The target was a carboxypeptidase regulatory-like domain-containing protein from Planctomycetaceae, possibly just one domain of it. Its site consisted of a patch of beta strands, an acidic loop, and a stretch near the C terminus carrying a phenylalanine.

Target sequence: MIHTLRCTILLTVTSLLAGCGSGDSVQLYQYSGTVTFEGQPVVYGQVEFLPDVEKGNDGPRGVAEIIDGKYDTSANGGRGFIGGAAILKITALKQRPPEVADETQEVPPVESICVAFPMEMSLEEKSTTIDLKIPVEADGYNGFKAQASSSRDP

Starting antibody Fv: VH: QVQLQQSGAEVKKPGESLKISCEASGYTSTDLFIGWVRQMPGKGLEWMGIILPEDSATRYSPPFQGQVTITADRSITTAYLEWSSLKASDTAMYYCARAEYYLGIDFMDPWGQGTLVTVSS VL: DIQMTQSPDSLAVSLGERATINCESSQTLYMVLVKRNRLAWYQQKPGQPPKLLISWAKRRESGVPDRFSGSGSGTSFTLTISSLQAEDVAVYYCQQDYDGLWTFGQGTRLEIK

A model of the two together, with the target as the first chain:
Amino acid sequence: MIHTLRCTILLTVTSLLAGCGSGDSVQLYQYSGTVTFEGQPVVYGQVEFLPDVEKGNDGPRGVAEIIDGKYDTSANGGRGFIGGAAILKITALKQRPPEVADETQEVPPVESICVAFPMEMSLEEKSTTIDLKIPVEADGYNGFKAQASSSRDP
Amino acid sequence: QVQLQQSGAEVKKPGESLKISCEASGYTSTDLFIGWVRQMPGKGLEWMGIILPEDSATRYSPPFQGQVTITADRSITTAYLEWSSLKASDTAMYYCARAEYYLGIDFMDPWGQGTLVTVSS
Amino acid sequence: DIQMTQSPDSLAVSLGERATINCESSQTLYMVLVKRNRLAWYQQKPGQPPKLLISWAKRRESGVPDRFSGSGSGTSFTLTISSLQAEDVAVYYCQQDYDGLWTFGQGTRLEIK
């Protein structure tokens, strides 16, 4: 019942949001769903939505926080996306960072599952629910040292 | 506290090769990244690329890909910037700088003292 | 590729007066994950290497005088020197590290009027 109600609410809250568009107004769609790693909900993180320029897509980036295994680009602090060919970049943390009072303070230390792990996909050009499963090979990916995350001497 | 010591100034002719160095000391983290930044005379800062000396993983800024080679010697925690054939347009100040890792490669602090490279006939 | 544009290219400000330097990015630098902007300000005095002043758009680094402050969010950022001192004559650079491919603004030269 709670899952059904939340899915219905998410599907019925489809509105055009002016995200990080520049120049002409662009239509942004809202994406939501679950994020899991090895069958467990990701405690905290973010999903970025990048247009795949190598496949001819173009436009502003989308973003959503991952909170208790769920993300929603329409939630506070999020931005929708234009749809089409995309590269999703997933950052998944092992625990929520401590709250900080303001931006002038030091950023807290964090421990991650992965940082900016890329997943290619084609997104529908409408508001949609998409569940994300982070593959095991993403463990330790840090956006720079992909081979260090595999932990094997090649 | 991390310190970066760069090799001394160089005066070269076009067509010559060159390898300049940046030695890091006083660090405690294995995620010590060393970046290279060019500053042409009277111009701004240009990021050239970055290396993790521990495993020699490198990334280049697109304009510098294939124009220079960034390498490291893990045993002495030293990064190198190398040209196979210098041009007069390579005349510049070259800085190295340390970057930390925090959900990506973070800001540059500290910076080396700079290596002035002069290429003239 | 995230482009960084500073304004003005140069400015002259009287001692004790307020200096303001602006930086614009072609895309947002706000990182939802940490609720911070991945933007830094550097000071380069004549004949010296750059020095990191401000990280995360607003965080003053250790040893930096409190007359320096950073503000802004998203695509628009400002460095403010509340009361200009003679030793503040320098070129100031903004820099983004959001995309893993760092870019600097073109620099702003600050002089005493």
């Amino acid at each position: 019942m709670i899952h059904t109600l939340r899915c219905t609410i998410l599907l019925t809250v489809t509105s055009l949001l002016a995200g990080c568009g520049s120049g002409d107004s662009v239509q942004l769609y809202q994406y939501s769903g679950t994020v899991t790693f090895e069958g467990q909900p990701v405690v905290y993180g973010q999903v970025e939505f990048l247009p795949d320029v190598e496949k001819g897509n173009d436009g502003p980036r989308g973003v959503a926080e991952i909170i208790d295994g769920k993300y929603d680009t329409s939630a506070n602090g999020g931005r929708g996306f234009i749809g089409g060919a995309a590269i999703l970049k997933i950052t998944a943390l092992k625990q929520r960072p401590p709250e900080v009072a303001d931006e002038t303070q030091e950023v807290p230390p964090v421990e991650s599952i992965c940082v900016a792990f890329p997943m290619e996909m084609s997104l529908e050009e409408k508001s949609t629910t998409i569940d994300l499963k982070i593959p095991v090979e993403a463990d330790g990916y840090n956006g720079f040292k992909a081979q260090a995350s595999s932990s094997r001497d090649p | 506290q991390v310190q970066l010591q760069q090799s001394g100034a160089e005066v070269k002719k076009p067509g010559e090769s060159l390898k300049i160095s940046c030695e890091a000391s006083g660090y405690t983290s294995t995620d010590l990244f060393i970046g290279w930044v060019r500053q042409m005379p009277g111009k701004g800062l240009e990021w050239m690329g970055i290396i993790l000396p521990e495993d020699s993983a490198t990334r280049y800024s697109p304009p510098f890909q294939g124009q220079v080679t960034i390498t490291a010697d893990r045993s002495i925690t030293t990064a190198y910037l190398e040209w196979s054939s210098l041009k007069a347009s390579d005349t510049a100040m070259y800085y190295c700088a340390r970057a930390e890792y925090y959900l990506g490669i973070d800001f540059m602090d500290p910076w080396g003292q700079g290596t002035l490279v002069t290429v003239s006939s | 590729d995230i482009q960084m544009t500073q304004s003005p290219d140069s400015l002259a400000v009287s001692l004790g007066e307020r200096a303001t330097i602006n930086c614009e990015s072609s895309q947002t630098l706000y990182m939802v994950l940490v609720k911070r902007n991945r933007l830094a300000w550097y000071q380069q005095k004549p004949g010296q290497p750059p020095k990191l002043l401000i990280s995360w758009a607003k965080r003053r680094e250790s040893g930096v005088p409190d007359r320096f402050s950073g503000s802004g969010s998203g695509t628009s950022f400002t460095l403010t020197i509340s009361s200009l001192q003679a030793e503040d004559v320098a070129v100031y650079y903004c820099q983004q590290d959001y995309d893993g491919l760092w870019t600097f603004g073109q620099g702003t030269r600050l002089e005493i009027k």

Binder residues carry HC or LC for the heavy or light chain, and unprefixed residues belong to the target. Numbering is sequential along each chain and follows no antibody scheme. All structures and binding changes were computational predictions, with nothing measured at the bench.

In the starting model, LC CDR1 lay across the strands around Q46, HC CDR3 and LC CDR1 and CDR2 met the loop from E103 to V110, and several HC side chains surrounded F144. Each step was built on the best design so far, the incumbent, and compared with it.

## Step 1: HC A57M, LC R36M/R59T

Binding was modelled for HC A57M with LC R36M/R59T, which hurt it badly. HC M57 added a contact with K145, but LC M36, while still resting against E103 and V107, lost the arginine's hydrogen bond to the Q105 backbone. LC T59 traded a salt bridge with E106 for hydrogen bonds to the T104 and Q105 backbone, and the pose shifted. Removing two positive charges beside an acidic loop was a plausible cause, though no single mutation could be blamed.

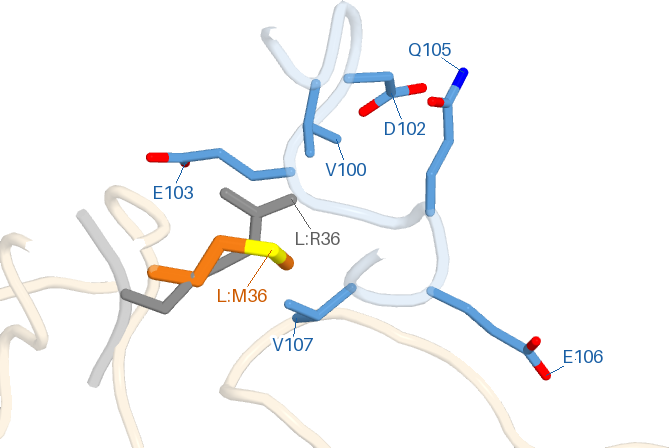
LC R36M near E103, Q105 and V107, with the old side chain gray, the new one orange and target residues blue. Here and below, any dashes link polar atoms that lie close in one sampled model; a bond that most other predictions lack is treated as absent in the text.

## Step 2: HC R59F, LC W56V/Y98K

Once HC R59F and LC W56V/Y98K were introduced, the Fv became a far weaker binder in the prediction. Beforehand, HC R59 had leaned on F144, LC W56 had covered V107, and LC Y98 had hydrogen-bonded to E48. The mutant could not be placed reliably on the target, so there were no new contacts to interpret. The starting design remained the incumbent.

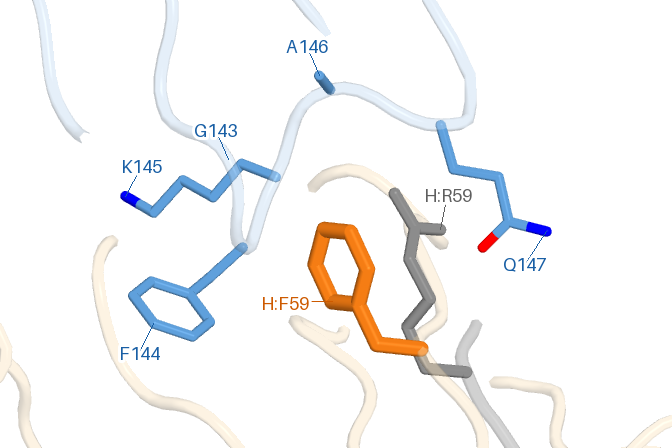
HC R59F beside G143, F144 and K145.

## Step 3: LC G100N

For predicted binding, LC G100N was beneficial, and it was carried forward. The glycine in LC CDR3 had made no consistent contact, and the asparagine only grazed N142 and G143. Elsewhere, LC R36 gained a hydrogen bond to the E103 backbone. Replacing glycine may have restrained the loop, but such light contact did not explain the gain by itself.

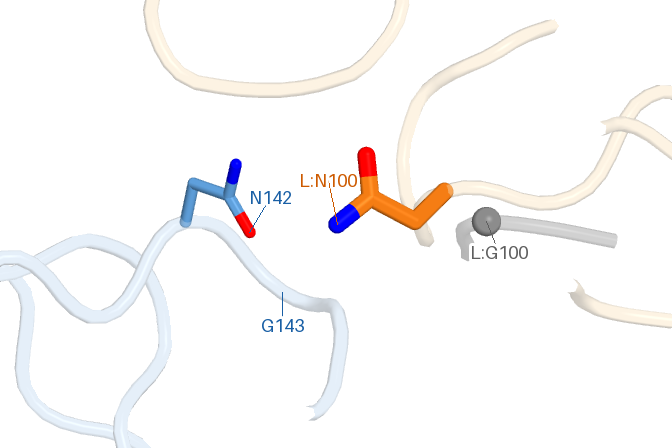
LC G100N beside N142 and G143.

## Step 4: HC R59S, LC L33Y/R59G

HC R59S was evaluated with LC L33Y/R59G, and the set sharply reduced predicted binding. HC S59 merely brushed F144 and Q147, whereas the arginine had packed against F144. LC G59 gave up the E106 salt bridge and nearly all contact with that loop. LC Y33 kept the leucine's strand contacts and reached L93, while LC R36 lost its bond to Q105. Stripping out two long side chains may have mattered, but their effects could not be separated from the tyrosine's.

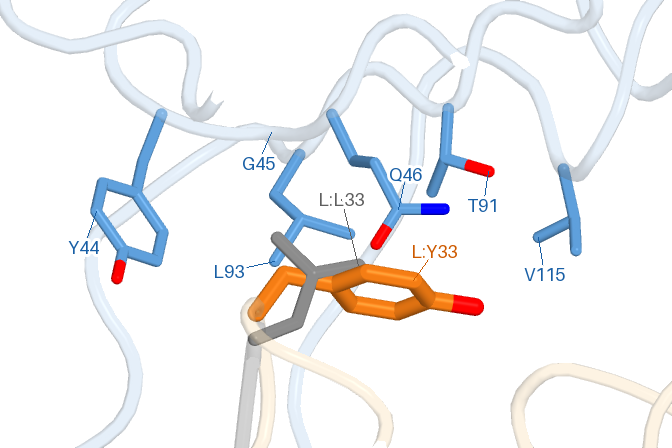
LC L33Y against Y44, Q46, T91 and L93.

## Step 5: LC V32I

With LC V32I in place, the Fv was predicted to bind neither more tightly nor more weakly. The isoleucine in LC CDR1 sat against Q46 and E65, as valine had, and also reached G77. There was apparently room for another methyl group but little reward for it, so the incumbent stayed.

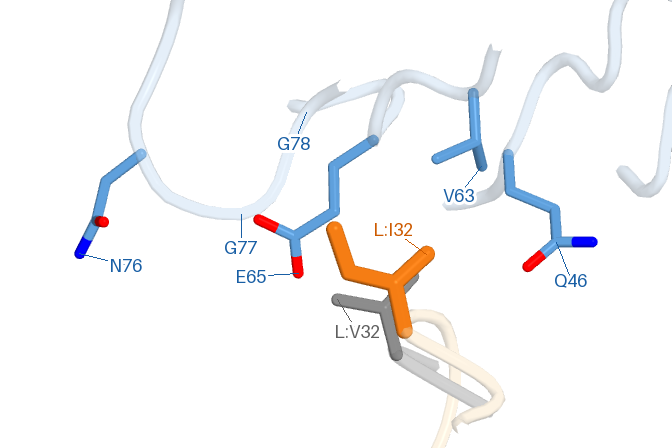
LC V32I near Q46, E65 and G77.

## Step 6: LC L33A

LC L33A was neutral for computed binding and was not kept. Alanine lost the leucine's contacts with Y44 and T91 but stayed against G45 and Q46. The backbones of LC A33 and LC V32 both gained hydrogen bonds to Q46, and HC L103 reached L93. A smaller side chain probably let the loop settle closer, offsetting the lost packing.

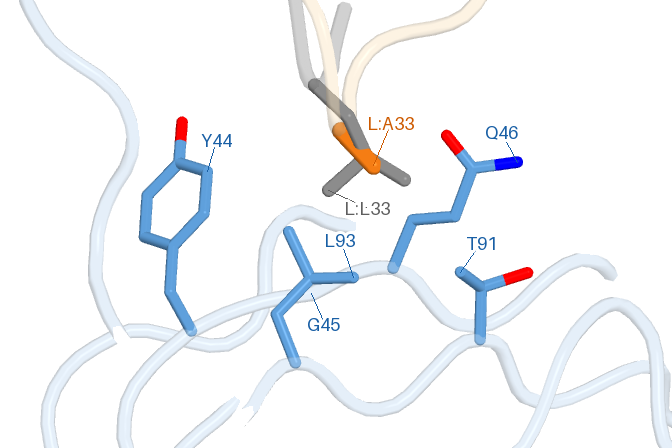
LC L33A facing Y44, G45, Q46 and T91.

## Step 7: HC L52K

Binding was computed for HC L52K, which neither helped nor hurt. The leucine in HC CDR2 had no lasting contact with the target, and lysine only skimmed Q147. LC R36 lost its hydrogen bond to the E103 backbone, suggesting that this bond alone was not decisive. The incumbent was unchanged.

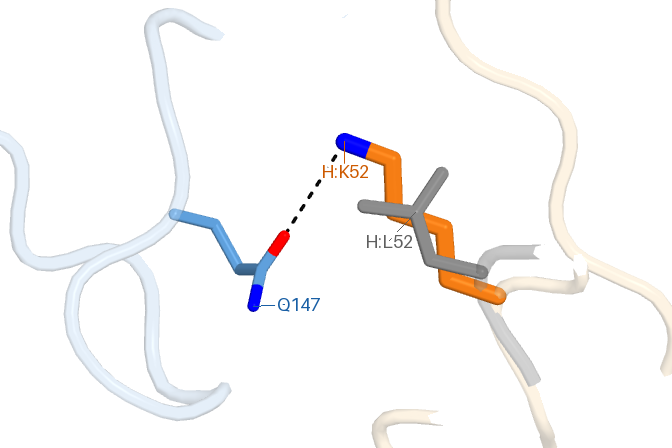
HC L52K near Q147.

## Step 8: HC I105V, LC V32I/N100D

After HC I105V and LC V32I/N100D went in, expected binding was about the same, and the set was dropped. HC V105 still touched F144, LC I32 kept E65 but lost Q46, and LC D100 lacked the asparagine's faint contacts with N142 and G143. The two conservative hydrophobic swaps seemed to preserve enough packing, and those faint contacts looked dispensable.

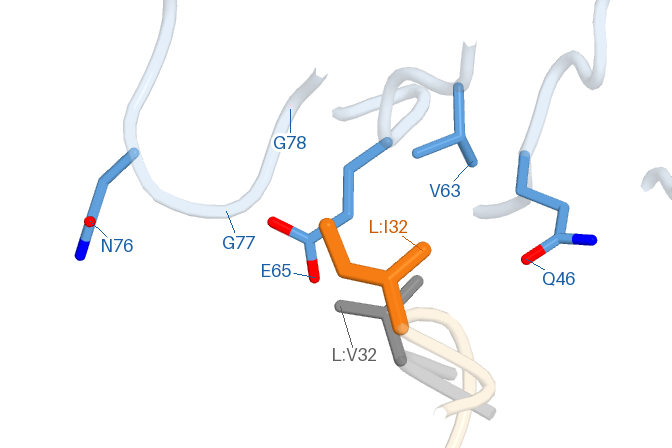
LC V32I with Q46, V63 and E65.

## Step 9: LC R36K

For modelled binding, LC R36K was detrimental. Lysine kept the charge and the hydrogen bonds to the E103 and Q105 backbone, but lost the arginine's packing against E103 and V107. The pose moved: HC Y102 and HC L103 left V110, and HC Y101 lost its bond to N142, although some new contacts formed. Charge and hydrogen bonding were apparently insufficient here without the broad, flat surface of the guanidinium group.

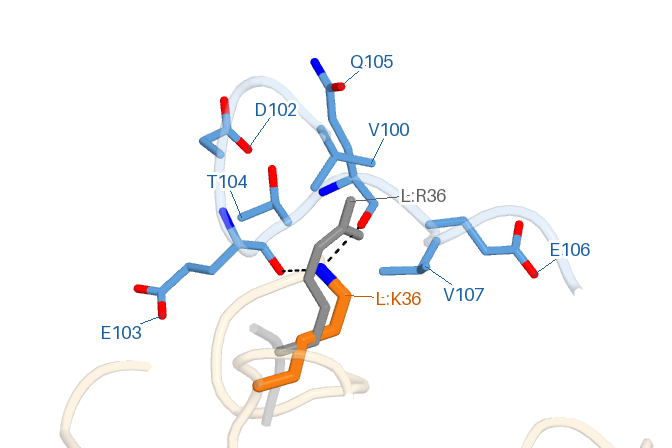
LC R36K beside E103, Q105 and V107.

## Step 10: HC F33L/L52K, LC D97Y

HC F33L/L52K was evaluated with LC D97Y, and the combination helped predicted binding, becoming the new incumbent. None of the three new side chains held a steady target contact in this model, even though HC F33 had rested on F144. The gains came elsewhere: HC Y101 met V115, LC M31 met Q46, and the LC L33 backbone hydrogen-bonded to Q46.

That suggested an indirect effect on loop shape or seating. HC L52K had been neutral alone, but no member of the trio could be singled out for credit.

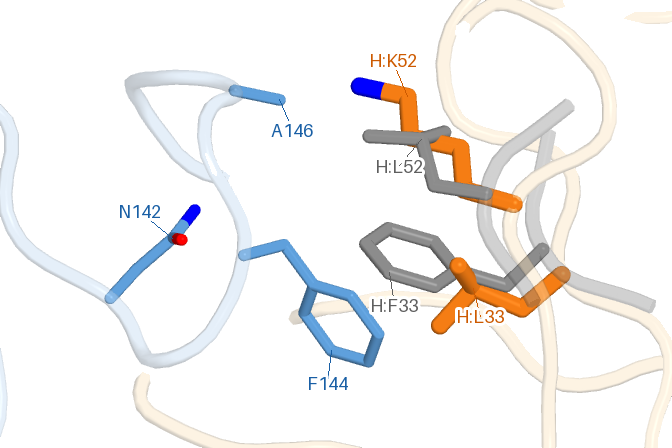
HC F33L/L52K near N142, F144 and A146.

## Step 11: LC R36W

Once LC R36W was introduced, the Fv was predicted to be a much weaker binder. Tryptophan kept the packing against E103 and V107 and added V100 and D102, but it lost the positive charge and the hydrogen bonds to the E103 and Q105 backbone. This complemented the lysine result, which had preserved the bonds without the packing. The loop appeared to need both, and among the residues tried only arginine supplied them.

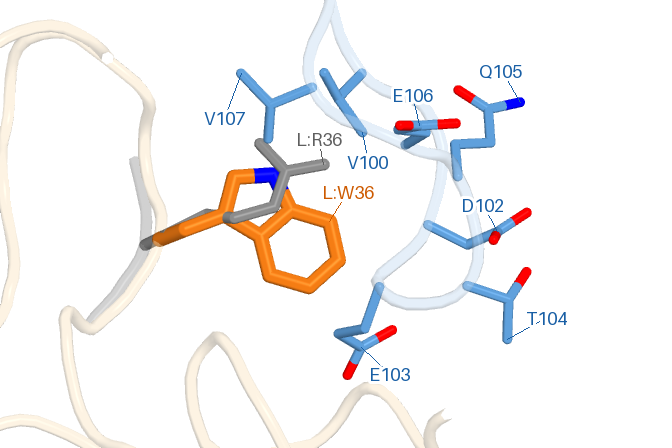
LC R36W among V100, D102, E103 and V107.

## Step 12: HC A57G

HC A57G was neutral for predicted binding. Removing the methyl group in HC CDR2 reduced packing against F144 to a glancing touch, so that contact probably contributed little. The incumbent kept its alanine.

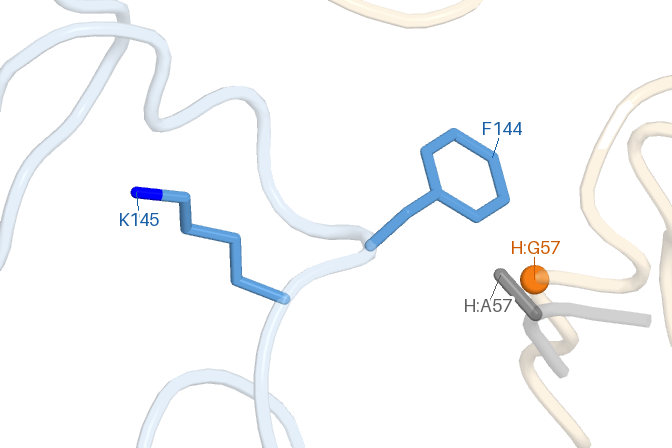
HC A57G beside F144 and K145.

## Step 13: HC E100R/Y102F, LC N100A

Binding was modelled for HC E100R/Y102F with LC N100A, which hurt it. In the incumbent, HC E100 had touched R152 and hydrogen-bonded to its backbone, and both interactions vanished with the charge reversal. HC F102 still lay along V107, P108 and V110 and added P109, but lost the tyrosine's hydrogen bond to the P108 backbone. LC position 100 had no stable contact before or after. Either HC CDR3 loss could have contributed, as could the disappearance of the LC L33 backbone bond to Q46.

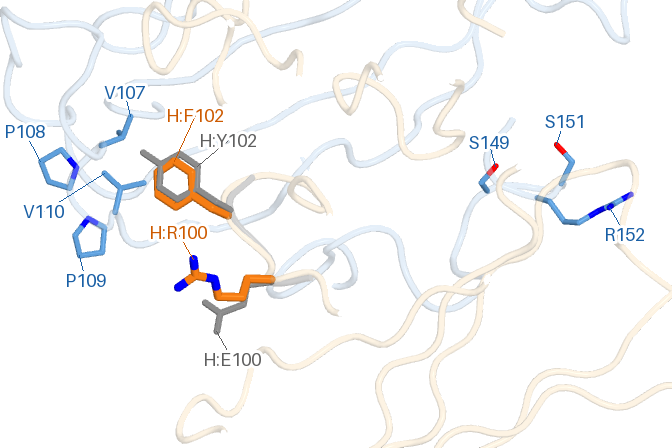
HC E100R/Y102F with V107, P108, V110 and R152.

## Step 14: LC L33H

With LC L33H introduced, the Fv became a weaker binder in the model. Histidine retained contacts with Y44, G45, Q46 and T91 but lost L93. It hydrogen-bonded to Q46 in place of the leucine's backbone bond, and LC M31 came away from Q46. New contacts from HC L103 to L93 and from the LC V32 backbone to Q46 did not compensate. A polar ring was probably a poor match for this partly hydrophobic patch.

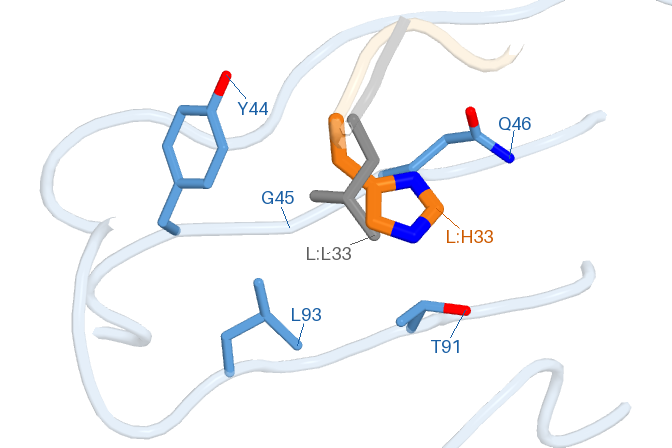
LC L33H against Y44, Q46, T91 and L93.

## Step 15: LC L33V

For predicted binding, LC L33V was beneficial, and it was kept. Valine gave up T91 but retained Y44, G45, Q46 and L93, along with the backbone hydrogen bond to Q46. The LC V32 backbone also bonded to Q46, and HC L103 reached L93.

Those last two gains had also appeared with alanine and histidine, so they could not be the whole explanation. Valine seemed small enough to let the backbone approach while still covering both Y44 and L93, which neither of those replacements did.

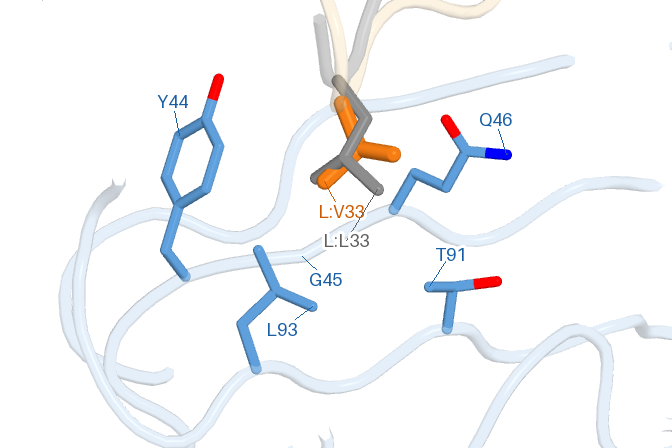
LC L33V against Y44, G45, Q46 and L93.

## The final design and what the target favored

The best design came from step 15 and carried HC F33L/L52K and LC L33V/D97Y/G100N. It was predicted to bind far better than the start, with a confidently modelled interface.

Final sequence: VH: QVQLQQSGAEVKKPGESLKISCEASGYTSTDLLIGWVRQMPGKGLEWMGIIKPEDSATRYSPPFQGQVTITADRSITTAYLEWSSLKASDTAMYYCARAEYYLGIDFMDPWGQGTLVTVSS VL: DIQMTQSPDSLAVSLGERATINCESSQTLYMVVVKRNRLAWYQQKPGQPPKLLISWAKRRESGVPDRFSGSGSGTSFTLTISSLQAEDVAVYYCQQYYDNLWTFGQGTRLEIK

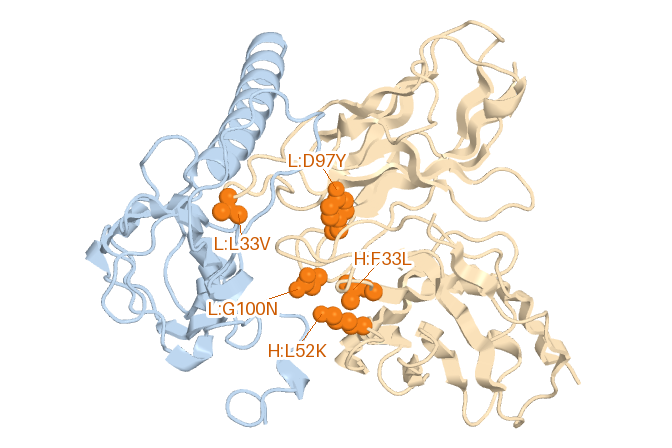
The whole final complex, with the target pale blue, the binder pale orange and side chains that differ from the start as orange spheres.

On the acidic loop, the predictions most clearly favored arginine at LC 36, combining packing with hydrogen bonds to the target backbone. HC Y102, HC L103 and LC W56 covered the hydrophobic stretch from V107 to V110, and LC K58 paired with E103. On the strands, the preference was for a compact aliphatic residue at LC 33, with the LC 32 and LC 33 backbones bonded to Q46. Around them, LC K35 paired with E65, LC D99 with R61 and LC Y98 with E48, though none of these was tested alone.

F144 ended up surrounded by HC L33, HC I50, HC K52, HC A57, HC R59 and HC I105, with HC D55 pairing with K145. This region tolerated modest trimming at HC 57 and HC 105.

The predictions argued against replacing LC R36, even with lysine, or putting histidine at LC 33. With less certainty, because the mutations came in groups, they also favored keeping HC R59, LC R59, LC W56, LC Y98, HC E100 and HC Y102, and avoiding tyrosine at LC 33.